# Redesigning a minibinder against a DUF5666 protein

The target is a DUF5666 domain-containing protein from Myxococcus.

Target sequence: MRREDTGTGGSGTQTTASDADTDSTVLASVVMQGRVASVGEDRVVVRDAESGDTFNLFVTNTTRISANGKRVSPKQLSAGTPVQAAFNYIADGDTYATQIQAYPGRGR

Starting binder sequence: EKKYRIVDSELFRNKKGKFYYVLRVEDENGETMYFLTAGAAPVPIGVELTEEQLERFRRFLRKIMRRFLR

Here is the predicted structure of the unmutated complex.
């Protein structure tokens, strides 16, 4: 028996989770030392100290952001601030920050 | 559409003490490719990727590998 609700987006009941799981599958996790290059609405751009390249990291409500051990919001980060950033690259090509530890006052 | 599967990853250490992974990827014909990643944690084995997803991943890994080559 086919249920009308289960046919909304899929080709049967095999699962819609396979497409979502594939798109959200973590392919790599990176920990990086760098500096804040810029802060946007839902993102923090970090410049990698080792390569000089920038990485545009999405920030969500699950991203843990701290400054000198205190929880802060992304808007409290300043460009130039030294950070250690951890992020995931997922299968759809996006990078998501899991943790950003900022060290304001270390200024270099 | 052609699919690629991550079948193995192995952890190595260079002479500077930095760790990196070598990923083994197989296409549908069983032919293998190898990619290096530096600073990346373990990749889930068994993940299947489309050609576009693999190409984007290769570009990301190349960007990450610049850290290793310095």
């Amino acid at each position: 028996m086919r249920r009308e609700d289960t046919g909304t987006g899929g080709s049967g009941t095999q699962t819609t989770a396979s497409d979502a799981d594939t798109d959200s599958t973590v392919l790599a996790s990176v920990v990086m030392q760098g500096r804040v290059a810029s802060v946007g609405e839902d993102r923090v751009v970090v410049r990698d100290a080792e390569s000089g390249d920038t990485f545009n990291l999405f920030v969500t409500n699950t991203t843990r952001i701290s400054a000198n051990g205190k929880r802060v919001s992304p808007k409290q980060l300043s460009a130039g601030t030294p950070v250690q950033a951890a992020f995931n690259y997922i299968a759809d090509g996006d990078t998501y920050a899991t943790q950003i530890q900022a060290y304001p006052g270390r200024g270099r | 559409e052609k699919k690629y599967r991550i079948v193995d990853s192995e952890l190595f250490r260079n002479k500077k003490g930095k760790f990196y992974y070598v990923l083994r990827v197989e296409d549908e014909n069983g032919e293998t490719m190898y990619f290096l990643t530096a600073g990346a944690a373990p990749v889930p084995i068994g993940v299947e990727l489309t050609e576009e997803q693999l190409e984007r991943f290769r570009r990301f890994l190349r960007k990450i590998m610049r850290r290793f080559l310095r």

All complexes here are computed models, and every binding outcome is a prediction rather than a measurement.

## A40->S + A41->V + I64->Q

Binder A40 grazes target A28, S29 and V30, binder A41 shares a backbone hydrogen bond with target S29, and I64, in the binder's helix, rests against target V30 and F55. In this binder, the substitutions reduce predicted binding, so the starting design remains the parent sequence.

The backbone bond disappears, V41 meets target A28, and Q64 loses target F55. Weaker strand pairing and nonpolar contact may both contribute.

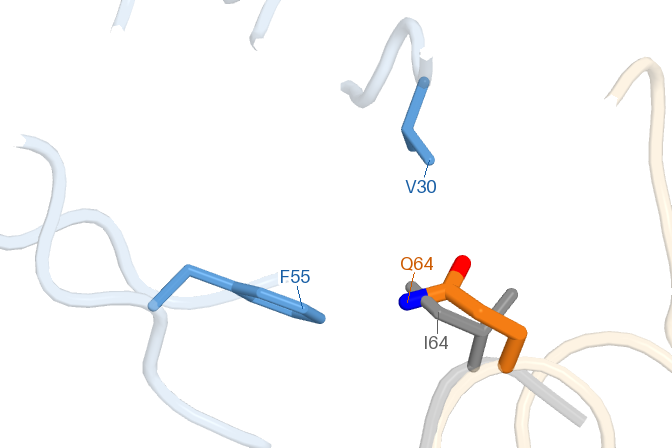
I64->Q near target V30 and F55, with the old side chain gray, the new one orange and target residues blue. These views use one predicted model apiece and draw its polar contacts as dashes; the discussion ignores those that don't recur across predictions.

## R67->K + R70->K

Near the binder's end, R67 forms salt bridges with target D48 and E50, and R70 hydrogen-bonds to the latter's backbone. The pair of lysines is likely a setback and is dropped.

K67 retains a salt bridge only to target D48, while K70 scarcely reaches target E50. Charge is conserved, so arginine's broader hydrogen-bonding group may be what matters in this pose.

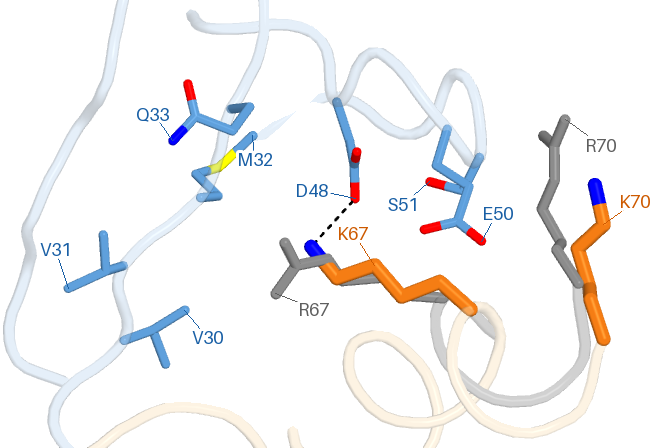
R67->K + R70->K near target D48, E50 and S51.

## A41->I + V43->A + F60->L

Binder strand residues A41 and V43 meet target S29 and L27, respectively, while helical F60 sits among target V30, F55, F87 and Y89. When evaluated, this mutant hurts predicted binding badly and is discarded.

No reliable pose emerges. Smaller side chains at 43 and 60 may leave nonpolar surface uncovered, although I41 could also interfere.

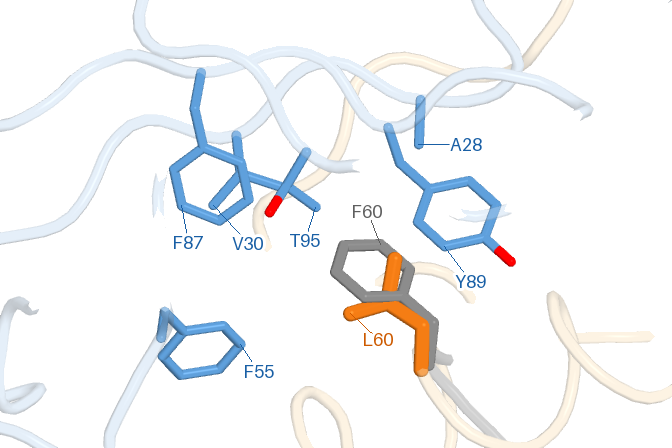
F60->L laid onto the parent's pose, near target V30, F55, F87 and Y89.

## R56->H + F57->L

In the binder's helix, R56 hydrogen-bonds with target Y89 and D92, and F57 covers target L27, A28 and Y89. Relative to the parent sequence, predicted binding deteriorates, and neither substitution is kept.

The mutant's placement is uncertain. Histidine's shorter reach and the loss of the phenyl ring are both plausible causes.

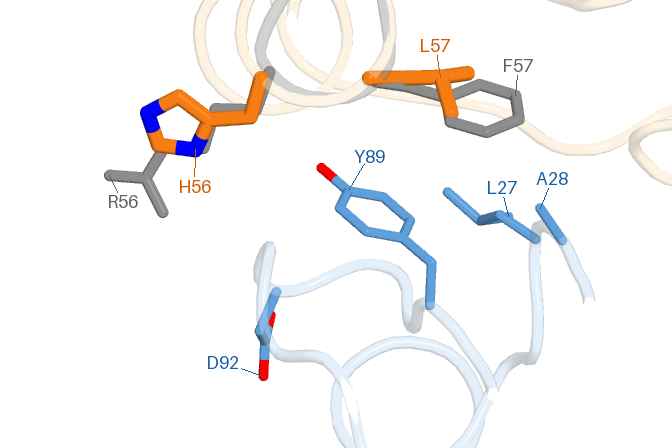
R56->H + F57->L near target L27, A28, Y89 and D92.

## K18->Y + Q53->I + R67->K

Binder strand residue K18 has no lasting target contact, helical Q53 brushes target D23 and A91, and R67 pairs with target D48 and E50. In this binder, the combination is predicted to reduce binding and is set aside.

Without a dependable pose, contacts cannot explain the result, though K67 also appears in an earlier setback.

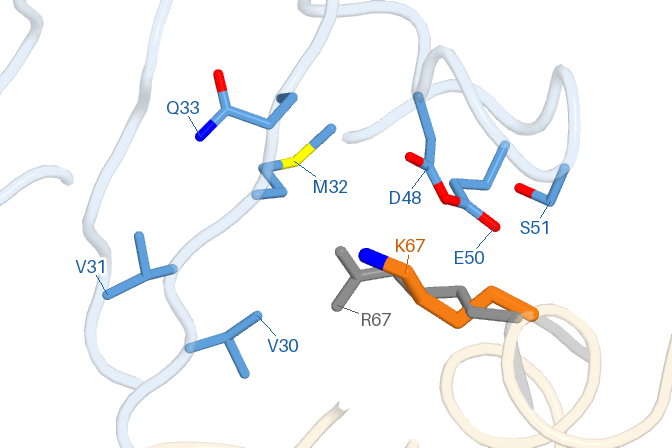
R67->K near target D48, E50 and S51.

## G39->E + P44->K + I64->Q

In the binder's loops, G39 skims target S29 through V31, and P44 leans on target V26 and L27. Binder I64 contacts target V30 and F55. The models rate this mutant a likely setback, so the parent sequence stands.

E39 finds no steady partner, K44 makes only glancing contact, and Q64 again loses target F55. Nonpolar contact seems to be given up without compensation.

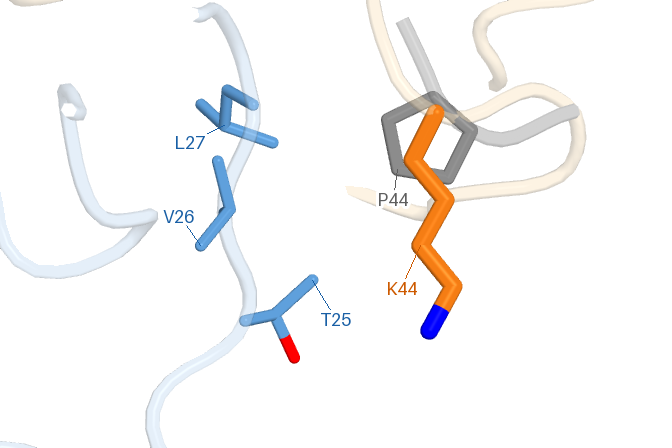
P44->K near target T25, V26 and L27.

## L49->F + R56->K

Binder strand residue L49 touches target L27, and R56 bonds with target Y89 and D92. On evaluation, the pair hurts modelled binding and is dropped.

F49 still meets target L27, but K56 loses the hydrogen bonds, and binder A41 no longer pairs with target S29. These losses may explain the result: even conservative substitutions can disturb distant contacts.

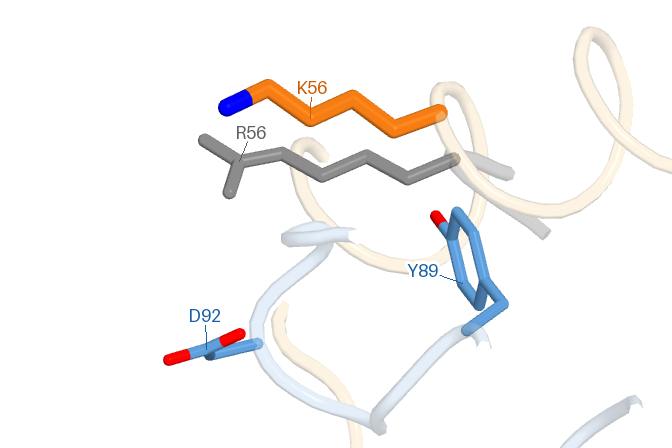
R56->K near target Y89 and D92.

## L49->V + K63->R

Binder L49 rests on target L27, while helical K63 lies along target D53 and F55 and bonds to the backbone of target T54. Predicted binding deteriorates relative to the parent sequence, which is retained.

V49 keeps its partner and R63 gains a salt bridge to target D53, but binder R67 loses its bridge to target E50. The new charge pair may merely replace another, while valine offers less nonpolar surface.

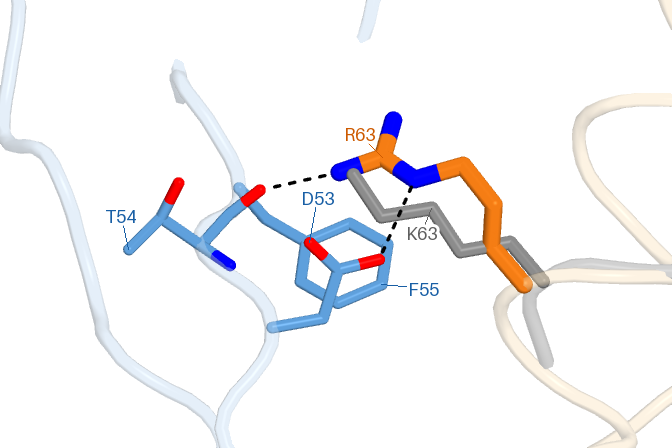
K63->R near target D53, T54 and F55, with the old binder laid onto the new pose.

## T32->N + P42->F + I64->Q + R70->Q

Binder strand residues T32 and P42 lack steady target contacts. I64 touches target V30 and F55, and R70 bonds to target E50. In this binder, the substitutions boost predicted binding, and the mutant becomes the parent sequence.

The pose shifts: F42 meets target A28, Q64 touches target F55, and Q70 lies against target E50 and S51. Binder R67 gains a bond to the backbone of target V31, while N32 stays unengaged. Removing a proline, which suits strands poorly, may help, but no substitution is tested alone.

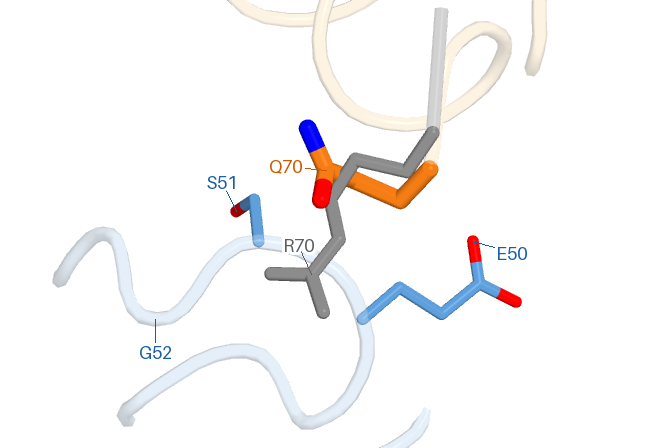
R70->Q near target E50, S51 and G52.

## A40->L + F60->Y + K63->L + Q70->K

Binder A40 grazes the target strand around S29, and F60 nestles among target A28, V30, F87 and Y89. K63 engages target D53 through F55, and Q70 meets target E50 and S51. This mutant is likely a major setback and is discarded.

It cannot be placed reliably. Possible causes include a hydroxyl in a nonpolar site at 60 and the loss of lysine's hydrogen bond at 63.

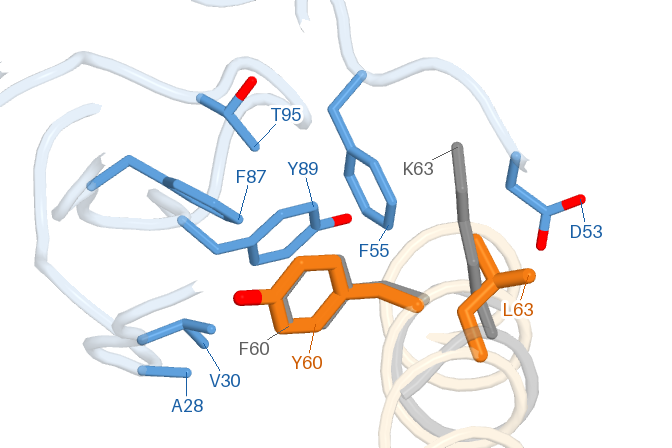
F60->Y + K63->L near target V30, D53, F55, F87 and Y89.

## G39->M + Q53->R

Binder G39 lightly contacts target S29 through V31, as Q53 does target D23, A91 and D92. Evaluation predicts that the pair hurts binding, so neither is kept.

M39 reaches target V30, and R53 forms a salt bridge with target D23. The pose shifts, exchanging the backbone bond from binder A41 to target S29 for one from binder F42 to target A28. The added contacts do not explain the decline, though the altered pairing might.

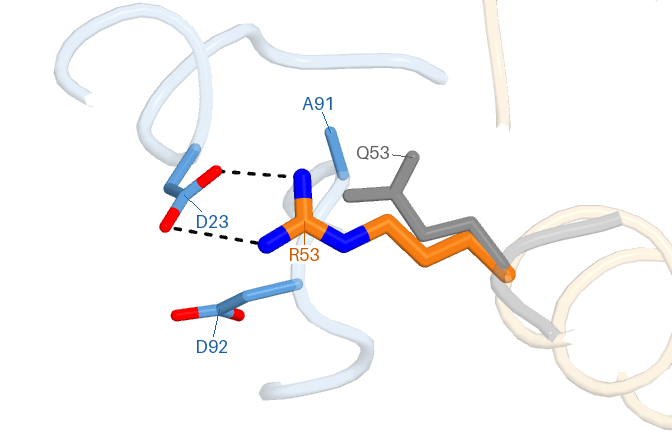
Q53->R near target D23, A91 and D92, with the old binder laid onto the new pose.

## L49->K + Q64->A

Binder L49 covers target L27, and Q64 touches target F55. Relative to the parent sequence, predicted binding deteriorates sharply, and the mutant is dropped.

The models settle on no clear pose. A charge beside the target's leucine and a shortened side chain beside its phenylalanine could each weaken hydrophobic contact.

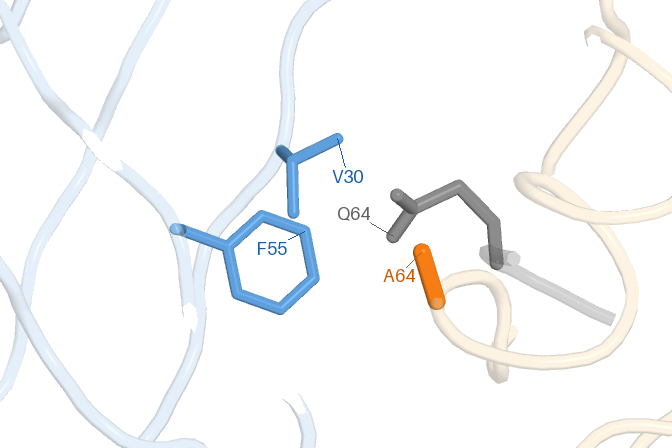
Q64->A laid onto the parent's pose, near target V30 and F55.

## I6->K + R56->Q + Q70->F

I6, in the binder's first strand, just reaches target L27. R56 bonds with target Y89 and D92, and Q70 contacts target E50 and S51. In this binder, the set greatly reduces predicted binding and is rejected.

No trustworthy pose is available. Losing arginine may cost the bond to target D92, or K6 may unsettle the binder's fold.

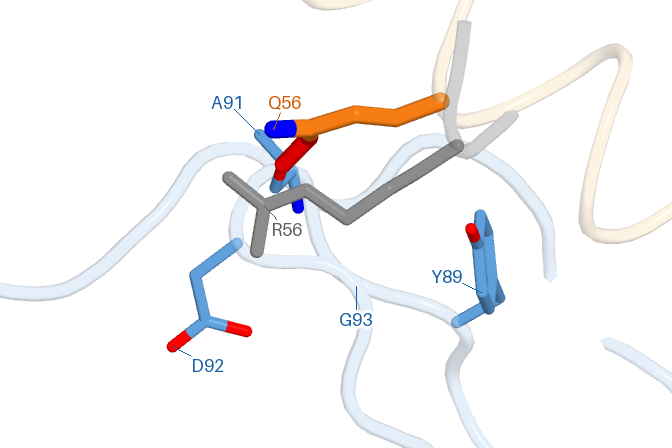
R56->Q near target Y89, A91, D92 and G93.

## A40->S + A41->V + P44->K

Binder A40 and P44 only skim the target between T25 and V30, while A41 shares a backbone bond with target S29. This mutant is likely an improvement and becomes the parent sequence.

In a shifted pose, binder S40, F42 and K44 form backbone hydrogen bonds with target V31, S29 and L27, respectively, and V41 rests on target V30. This extended antiparallel pairing probably helps, and lysine has the backbone NH that proline lacks. All these substitutions appear in earlier setbacks, so their value seems to depend on the surrounding sequence.

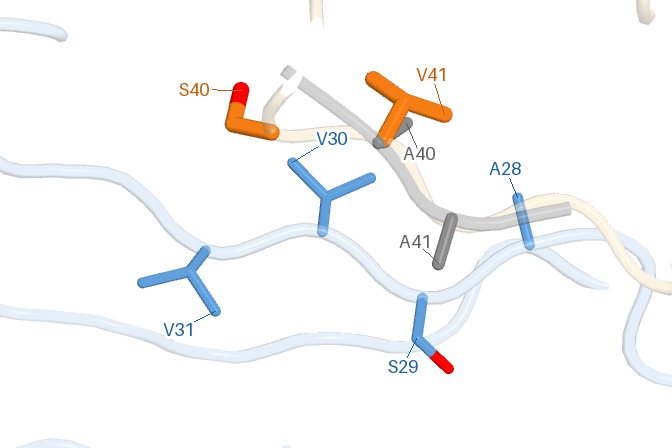
A40->S + A41->V near target A28, S29, V30 and V31.

## E52->H + R56->S + F57->S + R67->A

Along the binder's helix, E52 has no steady partner, R56 engages target D92 and G93, F57 covers target L27, A28 and Y89, and R67 contacts target D48 and E50. When evaluated, the combination severely hurts predicted binding and is discarded.

Its pose is unresolved, but shortening several interface side chains together probably removes too much contact.

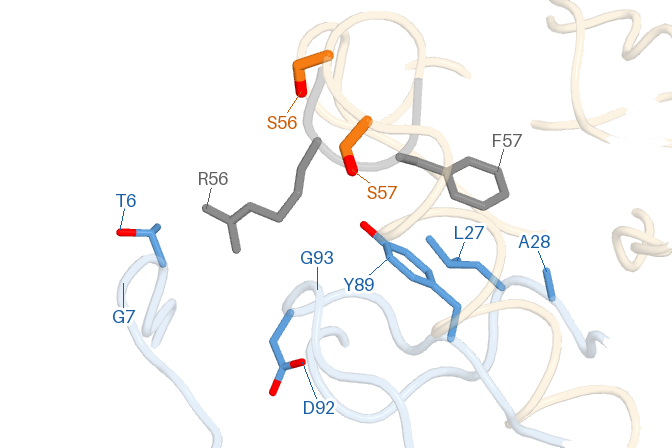
R56->S + F57->S laid onto the parent's pose, near target L27, A28, Y89, D92 and G93.

## E52->Y + R56->L + F60->M + Q64->F

Binder E52 is unengaged, R56 bonds to the backbone of target D92, F60 contacts target V30, F87 and Y89, and Q64 touches target F55. Predicted binding deteriorates steeply relative to the parent sequence, which stands.

Y52 remains unengaged, and F64 spreads across target V30, F55 and F87. However, M60 retains only target Y89, and L56 bonds to that tyrosine through its backbone while losing target D92. The losses at 56 and 60 may outweigh the gains.

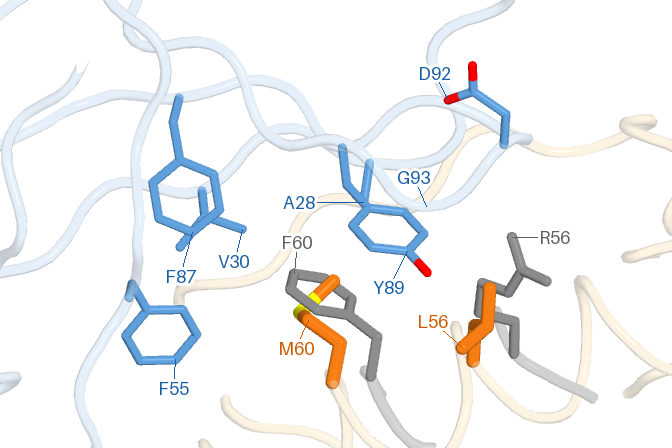
R56->L + F60->M near target V30, F87, Y89 and D92.

## L23->V + Q64->L

Binder strand residue L23 has no lasting target contact, while Q64 lies against target F55. In this binder, the pair greatly boosts predicted binding, and both substitutions are kept.

V23 stays off the interface. L64 touches target F55, which binder F60 now reaches again, while binder R67 gains target S51 and loses its salt bridge to target D48. Leucine plausibly suits the aromatic patch better than glutamine, though V23 may contribute through the binder's fold.

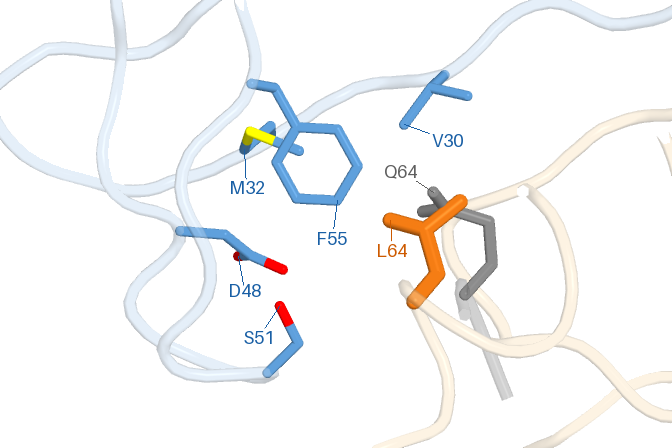
Q64->L near target V30, M32 and F55.

## What the target wants from a binder

The last mutant is the best design overall, with far better predicted binding than the start. It carries L23->V + T32->N + A40->S + A41->V + P42->F + P44->K + I64->L + R70->Q.

Final binder sequence: EKKYRIVDSELFRNKKGKFYYVVRVEDENGENMYFLTAGSVFVKIGVELTEEQLERFRRFLRKLMRRFLQ

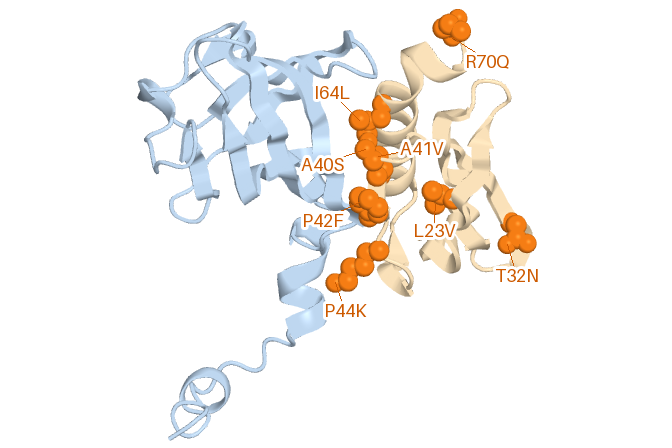
The final complex, with the target pale blue, the binder pale orange and side chains that differ from the start as orange spheres.

The predictions favor backbone pairing from binder positions 40, 42 and 44 to target V31, S29 and L27, best achieved here without prolines in that stretch. They also favor nonpolar cover: binder V41 on target V30, binder V47, L49 and F57 around target L27, binder F60 among target V30, F55, F87 and Y89, and binder L64 beside target F55.

At the polar rim, the favored design keeps long, basic side chains, with R56 reaching the backbone of target D92, and K63 and R66 near target D53. It also retains Q53, bonded to target D23, and R67, although that arginine's salt bridges appear dispensable.

Because substitutions come in groups, individual preferences remain inferences. Still, every mutant that replaces binder L49, Q53, R56, F57, F60, K63 or R67 fares worse in the models. The predictions argue against shrinking the aromatic anchors, placing charge at 49, or pursuing an extra salt bridge at the expense of existing contacts.